Antibody variants against a bacterial PIN domain-containing protein

The target is a bacterial PIN domain-containing protein: MITFVDTNVLLDVFLPDPRWGEASKKLLDQAYAQGSLIINEIIYAELAPQFTGRSLLDDTLKVLGIRIVSLDLESAYGAGMKWKEYRKAGGTRNRVLADFLIAAHAKMHADRLLTRDRGFYKKYFSDIEIF

The starting antibody Fv is: VH: QVQLVQSGAEVKKPGASVKVSCKAFGYTFTINNIHWVRQAPGQGLEWVGWIVIGNGDTKYAQKFQGRVTMTRDTSISTAYMELSRLRSDDTAVYYCARAQITVAFWVLDVWGQGTMVTVSS VL: DIQMTQSPSSVSASVGDRVTIACRASQDINNGVNWYQQRPGKAPQLLIYAASNLYSGVPSRFSGSGSGTDFTLTINSLQPEDFATYYCQQNYDSALTFGGGTKLEIK

Co-folded model of the target and the binder:
Amino acid sequence: MITFVDTNVLLDVFLPDPRWGEASKKLLDQAYAQGSLIINEIIYAELAPQFTGRSLLDDTLKVLGIRIVSLDLESAYGAGMKWKEYRKAGGTRNRVLADFLIAAHAKMHADRLLTRDRGFYKKYFSDIEIF
Amino acid sequence: QVQLVQSGAEVKKPGASVKVSCKAFGYTFTINNIHWVRQAPGQGLEWVGWIVIGNGDTKYAQKFQGRVTMTRDTSISTAYMELSRLRSDDTAVYYCARAQITVAFWVLDVWGQGTMVTVSS
Amino acid sequence: DIQMTQSPSSVSASVGDRVTIACRASQDINNGVNWYQQRPGKAPQLLIYAASNLYSGVPSRFSGSGSGTDFTLTINSLQPEDFATYYCQQNYDSALTFGGGTKLEIK
């Protein structure tokens, strides 16, 4: 089982979030026990400002058993087309292309997406399993 | 209550090995790492290395590379440090400590009580 | 390895004094310093993390400052329980290093 992990779940553990930290840590433990955890460069970039140095970020991802899977053009094209559909269907301006890249990449390279932003992904990406 | 409990004091001869245990209580053990830090009598703290509890990956201080092995047994929530080819200057208290991530920064927030290892002829 | 040079190695002070302990890193480590207190015969205890953040339950008379290469721990209005040894520790790299320690003794 391959689980793509969204930034908000990882930040819940890293900061930690006083409300969500324990729940997110439990879900990460479960996903790790069931297989492997992956992220991409977008998630990596969103995590980076929280760490004092890159070595610490890289070793923290290692401690959590998280692999980085690079974005590919097929995922990127799919994200762009989904973003076009979203805007055409009247979607609000509070979502950026990065959200669509995360979803498209997770669809192509993982079995499911672990995120707290469940409503957005369920509504606009119904073909993605949400963990 | 989060707690780390270590095995008892050891007396060893030069050339022998020692294996110190560190048992964890009161938290989910598998996705944290455990650090080992030693302190020779009257001296400061010296980092030995860490182990990722979930997958067993390790990182050792260069000084100990080739003589130290860190392992864990997740079924009994226990980490181990084994130091081989002991010398008299390995006489120290050996601590285990939990690394906790806070503000995306590792802190050693819970320490074991320490294990005295004495190496003498 | 990142070297942490701590000074002074010892200091004598009286209750109520203000004490400052310095720590210097061999390279720029941003705010990647923790501070620990160790009382005789006890394991170290965390005081300050990420240069300036007080750990839970630590009295407000303790403070940390600095960034880059130069860091300080300050104890305002020294109390009897503060006589201990203090260590800085870098966590900019996951291969940790400690300063040599500062022993704070009652005058």
């Amino acid at each position: 089982m391959i689980t793509f992990v969204d930034t908000n779940v990882l930040l819940d553990v890293f900061l930690p979030d006083p409300r969500w930290g324990e729940a997110s840590k439990k879900l990460l433990d479960q996903a790790y026990a069931q297989g492997s955890l992956i992220i991409n460069e977008i998630i990596y970039a969103e995590l980076a400002p929280q760490f004092t140095g890159r070595s610490l970020l890289d070793d923290t991802l290692k401690v959590l058993g998280i692999r980085i899977v690079s974005l590919d053009l097929e995922s990127a094209y799919g994200a762009g087309m989904k973003w076009k559909e979203y805007r055409k269907a009247g979607g609000t301006r509070n979502r950026v292309l990065a959200d669509f890249l995360i979803a498209a990449h997770a669809k192509m390279h993982a079995d499911r997406l672990l995120t707290r932003d469940r409503g957005f992904y369920k509504k606009y990406f119904s073909d993605i399993e949400i963990f | 209550q989060v707690q780390l409990v270590q095995s008892g004091a050891e007396v060893k001869k030069p050339g022998a090995s020692v294996k110190v245990s560190c048992k964890a209580f009161g938290y989910t053990f598998t996705i944290n790492n455990i650090h080992w830090v030693r302190q020779a009598p009257g001296q400061g703290l010296e980092w030995v290395g860490w182990i990722v509890i979930g997958n067993g990956d390790t990182k050792y201080a260069q000084k100990f590379q080739g003589r130290v092995t860190m392992t864990r047994d997740t079924s009994i929530s226990t980490a181990y440090m084994e130091l081989s080819r002991l010398r008299s200057d390995d006489t120290a208290v050996y601590y285990c400590a939990r690394a906790q991530i806070t503000v995306a920064f590792w802190v050693l927030d819970v320490w074991g009580q320490g294990t005295m290892v004495t190496v003498s002829s | 390895d990142i070297q942490m040079t701590q000074s002074p190695s010892s200091v004598s002070a009286s209750v109520g004094d203000r004490v400052t302990i310095a720590c210097r890193a061999s390279q720029d480590i941003n705010n990647g310093v923790n501070w620990y207190q160790q009382r005789p015969g006890k394991a170290p205890q965390l005081l300050i993390y990420a240069a300036s953040n007080l750990y839970s339950g630590v009295p407000s008379r303790f403070s940390g400052s600095g960034s880059g290469t130069d860091f300080t721990l300050t104890i305002n209005s020294l109390q009897p329980e503060d006589f201990a040894t203090y260590y800085c520790q870098q966590n900019y790299d996951s291969a940790l290093t400690f300063g040599g320690g500062t022993k704070l003794e009652i005058k």

All structures and outcomes here come from computational predictions, and none has been measured in the lab.

What does H:T102F do in CDR-H3? (H: and L: mark the antibody's heavy and light chains, each numbered sequentially; target residues have no prefix.) The threonine only grazes F14, L15 and P16. This design ranks about level with the start, which remains the baseline. Phenylalanine brushes the same residues just as lightly, so its ring seems to add little.

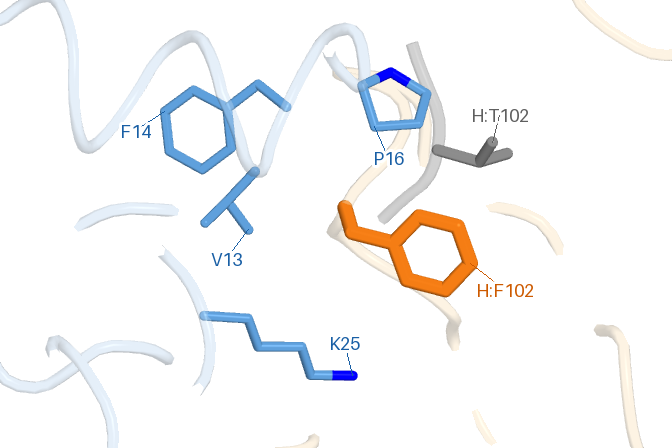
H:T102F near V13, F14, P16 and K25, with the old side chain gray, the new one orange and target residues blue. Throughout, dashed lines are the polar contacts of just the one model drawn; the text goes by what most predictions agree on, which may be fewer bonds.

How about H:A104V/H:W106Y, in the same loop? The alanine makes a backbone hydrogen bond with F14 and rests against Q50 and F51. The tryptophan covers L56, D59, T60 and V63 on a target helix and hydrogen bonds to T60. The pair scores far below the baseline, and no reliable binding pose emerges. Branched valine may crowd the alanine's spot, or tyrosine may cover too little of the helix, but the effects cannot be separated.

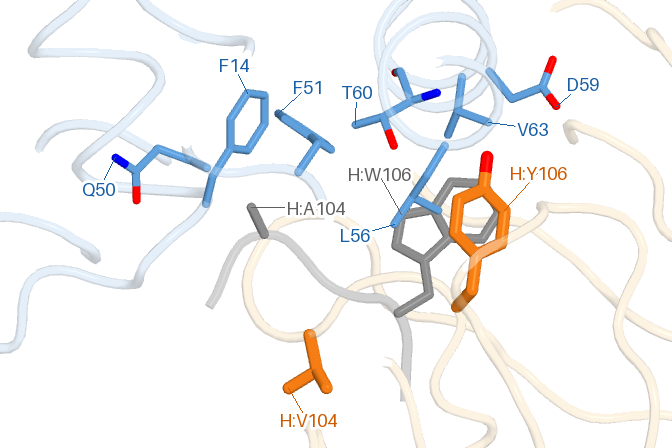
H:A104V/H:W106Y with target residues F14, Q50, F51, L56, D59, T60 and V63.

What happens with L:S94K in CDR-L3? The serine sits against D59 and hydrogen bonds to it. Predicted binding is much weaker, and the antibody's placement becomes uncertain. Lysine beside aspartate sounds attractive, but D59 already has a salt bridge with H:K59. A long, positive side chain probably fits poorly where a short hydroxyl sufficed.

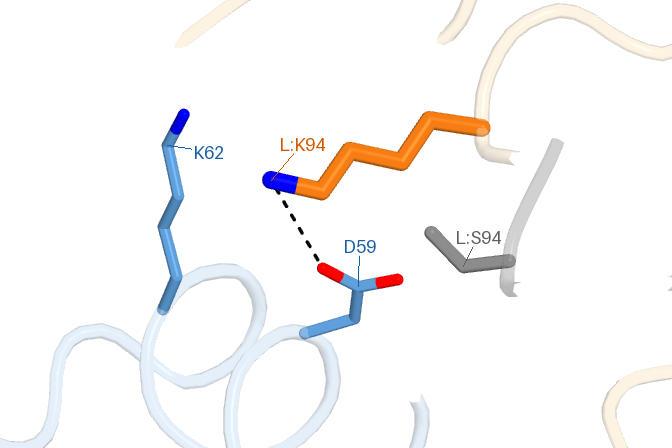
L:S94K beside target residues D59 and K62.

What does H:A104Y do alone? It puts a large ring in place of the methyl group lying against Q50 and F51, beside the backbone bond to F14. The design ranks worse and has no dependable pose. The likely reason is that the loop runs close to the target here and cannot easily accommodate the bulk.

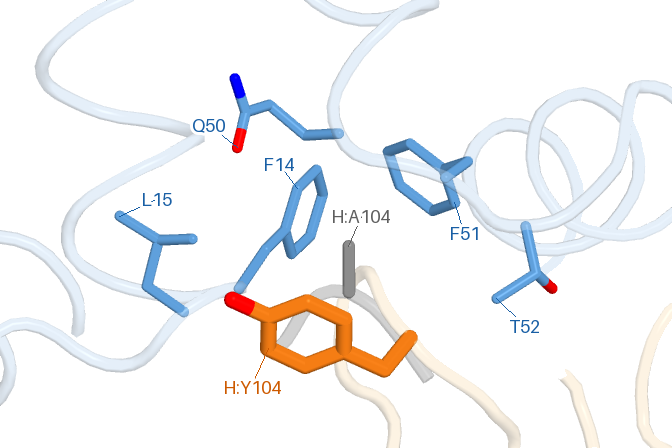
H:A104Y among target residues F14, L15, Q50, F51 and T52.

And H:V103L, one position earlier? The valine's backbone hydrogen bonds to the backbones of F14 and L15. Predicted affinity is higher, so this becomes the baseline. Leucine leans on P16 in place of those bonds. Nearby, H:T102 meets V13, H:A104 settles against F14, and H:I101 trades F14 for L64. The longer side chain may improve the loop's nonpolar packing.

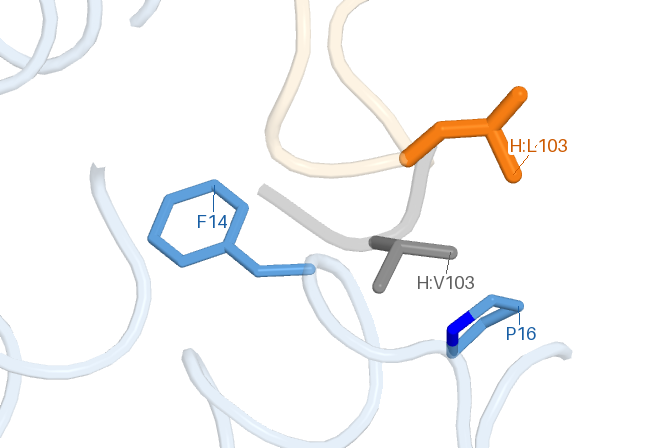
H:V103L beside target residues F14 and P16.

What comes of H:W50N/H:W106N? H:W50, in CDR-H2, lies against D59, while H:W106 spans L56, D59, T60 and V63. The design ranks far worse than the baseline, with no trustworthy pose. Small, polar asparagines probably cannot replace the broad surfaces that the tryptophans lay on this helix, though either change could account for most of the loss.

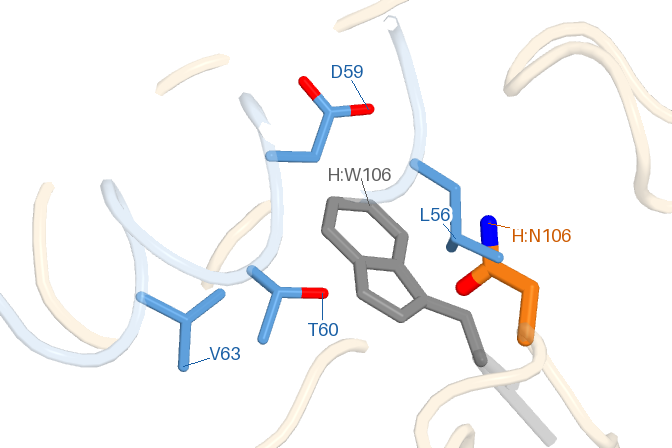
H:W106N with target residues L56, D59, T60 and V63.

How does L:N91F fare? This CDR-L3 asparagine has a backbone hydrogen bond with T52. The change scores far below the baseline and leaves the binding geometry unresolved. A backbone bond need not depend on the side chain, so the ring may instead distort the loop or crowd its neighbors.

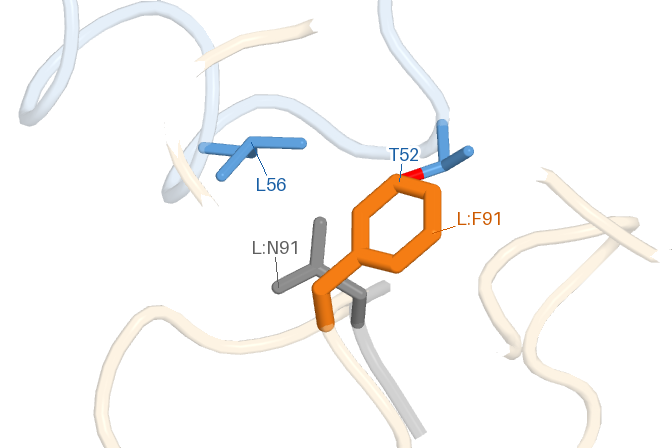
L:N91F near target residues T52 and L56.

What about L:G32Y in CDR-L1? The glycine makes only glancing contact with T52. Predicted affinity is much lower, and the antibody cannot be placed with confidence. Light contact does not guarantee spare room: tyrosine may clash here, or the loop may need glycine's flexibility.

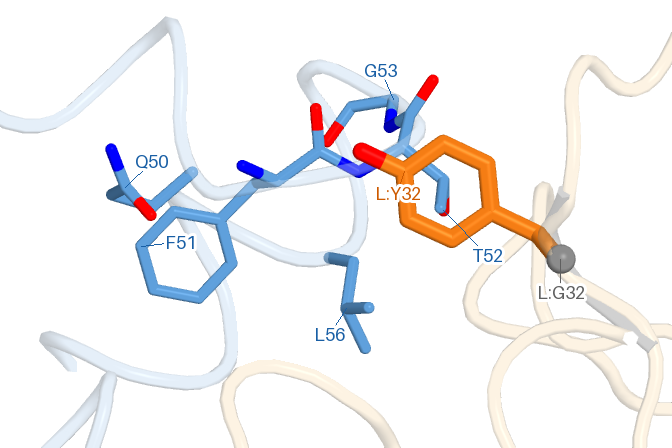
L:G32Y with target residues Q50, F51, T52, G53 and L56.

Where does H:W50K/H:V52L land? In CDR-H2, the tryptophan contacts D59 and the valine rests on K62 and V63. It lands far below the baseline, without a convincing pose. Lysine could in principle pair with D59, but losing the ring, reshaping the valine's contact, or both may spoil the fit against the helix.

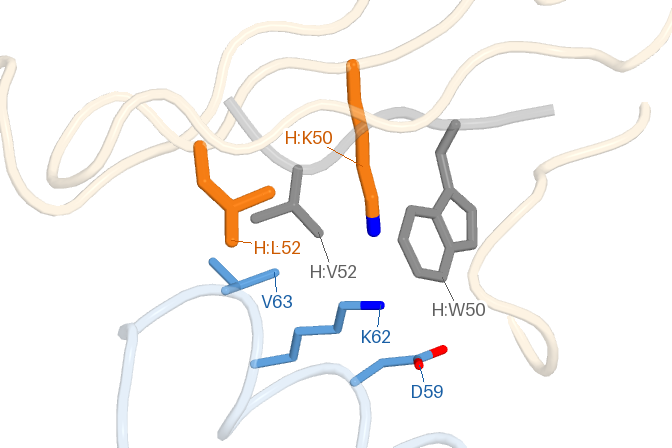
H:W50K/H:V52L beside target residues D59, K62 and V63.

What does H:F105R do in CDR-H3? The phenylalanine lies against T52. Predicted binding is stronger, and the change joins H:V103L in the baseline. Arginine keeps the T52 contact and adds a hydrogen bond to the Q50 backbone, a plausible source of the gain. The loop also readjusts: H:I101 returns from L64 to F14, H:T102 leaves V13, and H:L103 gives up P16 while regaining its backbone bond with L15.

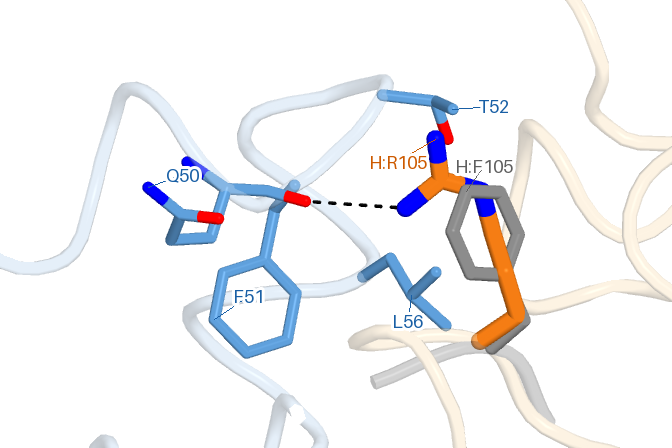
H:F105R with target residues Q50, F51, T52 and L56.

How does H:A99L compare? This alanine, at the base of CDR-H3, has no consistent contact with the target. The ranking is essentially unchanged, so the baseline stays. Both the leucine and H:W50 now reach V63, but L:D93 loses its hydrogen bond to S55. The gains and the loss may cancel.

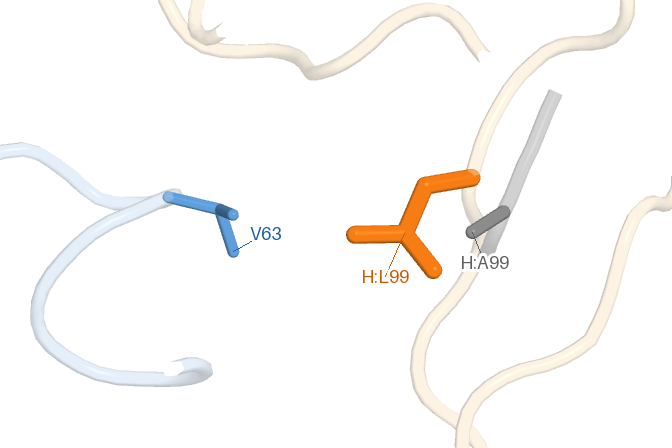
H:A99L near target residue V63.

What about H:N33V/H:T102L? The CDR-H1 asparagine sits against V63, and the threonine skims F14, L15 and P16. This design scores above the baseline and replaces it. Each new side chain keeps its predecessor's contacts, while H:W50 shifts from D59 to V63 and L:D93 loses its bond to S55. Valine may be a better partner for nonpolar V63, but the contacts do not clearly explain the gain, and neither change is tested alone.

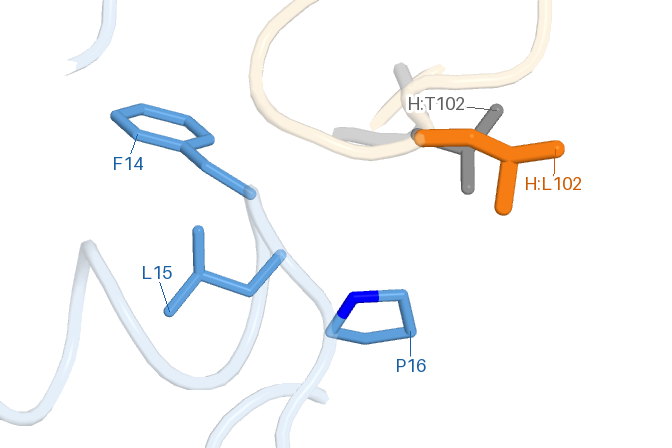
H:T102L beside target residues F14, L15 and P16.

What happens with H:G54R/H:A99L? Neither the CDR-H2 glycine nor the alanine touches the target consistently. The pair ranks better, and both changes enter the baseline. Arginine forms a salt bridge with D29 and lies against Y32, while leucine only brushes V63. H:T30 also gains packing against K25, as does H:W106 against T60. Since H:A99L alone is neutral on the previous baseline, the arginine is the likelier contributor.

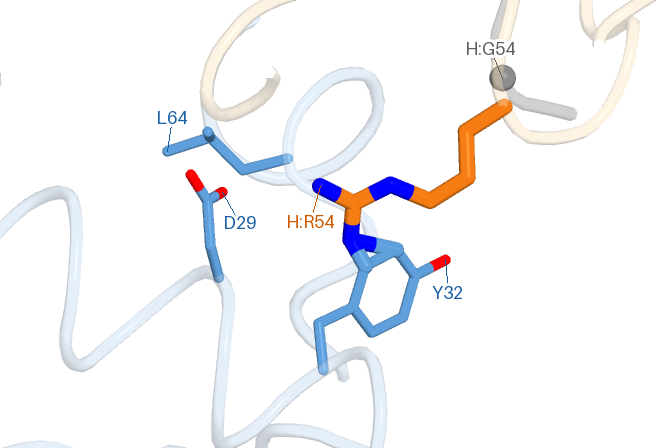
H:G54R with target residues D29, Y32 and L64.

How does H:I101A/H:A104Y fare? The isoleucine rests on F14, and the alanine bonds to the F14 backbone while contacting Q50 and F51. Predicted binding is far weaker, so neither change is kept. Tyrosine touches F14, L15, Q50 and F51, and H:F29 picks up K25, L28 and D29. However, H:A101 falls out of contact, and the backbone bonds from heavy positions 103 and 104 disappear. The ring may push the loop out of register while the shorter H:A101 removes its support.

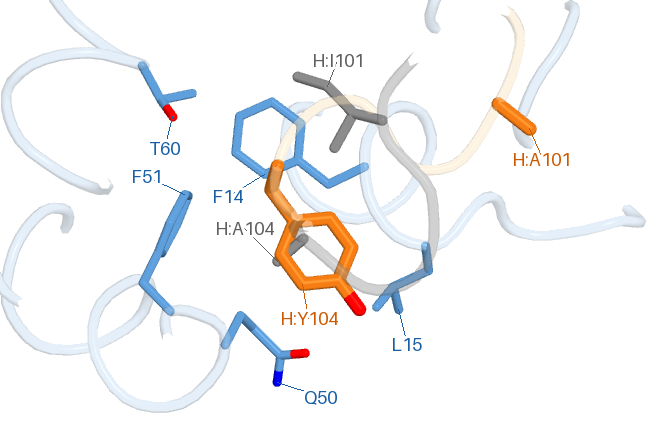
H:I101A/H:A104Y among target residues F14, L15, Q50, F51 and T60.

The best design overall carries H:N33V/H:G54R/H:A99L/H:T102L/H:V103L/H:F105R, ranks far better than the start and has a confidently predicted interface: VH: QVQLVQSGAEVKKPGASVKVSCKAFGYTFTINVIHWVRQAPGQGLEWVGWIVIRNGDTKYAQKFQGRVTMTRDTSISTAYMELSRLRSDDTAVYYCARLQILLARWVLDVWGQGTMVTVSS VL: DIQMTQSPSSVSASVGDRVTIACRASQDINNGVNWYQQRPGKAPQLLIYAASNLYSGVPSRFSGSGSGTDFTLTINSLQPEDFATYYCQQNYDSALTFGGGTKLEIK

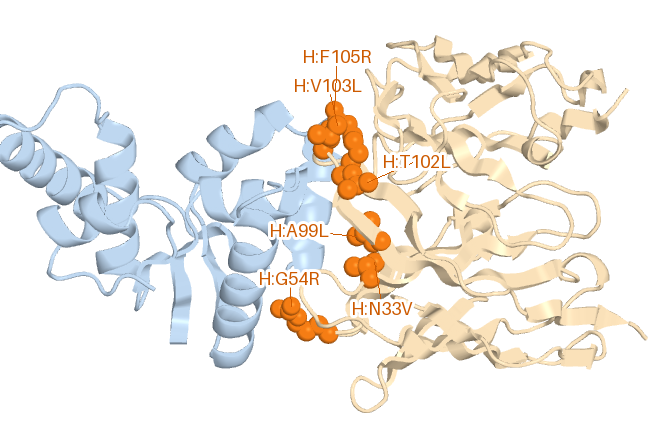
The whole final complex, with the target pale blue, the antibody pale orange and side chains that differ from the start as orange spheres.

The predictions favor a binder whose CDR-H3 backbone pairs with F14 and L15, with a nonpolar H:I101 against F14, leucine at heavy position 103 and a small alanine at 104. On the helix running from L56 to V63, they favor broad tryptophans at heavy positions 50 and 106 and compact valines at 33 and 52, while H:K59 and the short hydroxyl of L:S94 engage D59. Arginine suits heavy position 105, where it reaches the Q50 backbone, and probably 54, where it meets D29 and Y32.

They disfavor aromatic bulk at H:A104, L:G32 and L:N91, lysine at L:S94, and the paired changes that remove either tryptophan. Extra contacts alone do not ensure higher predicted affinity, especially when they come at the expense of the CDR-H3 backbone pairing.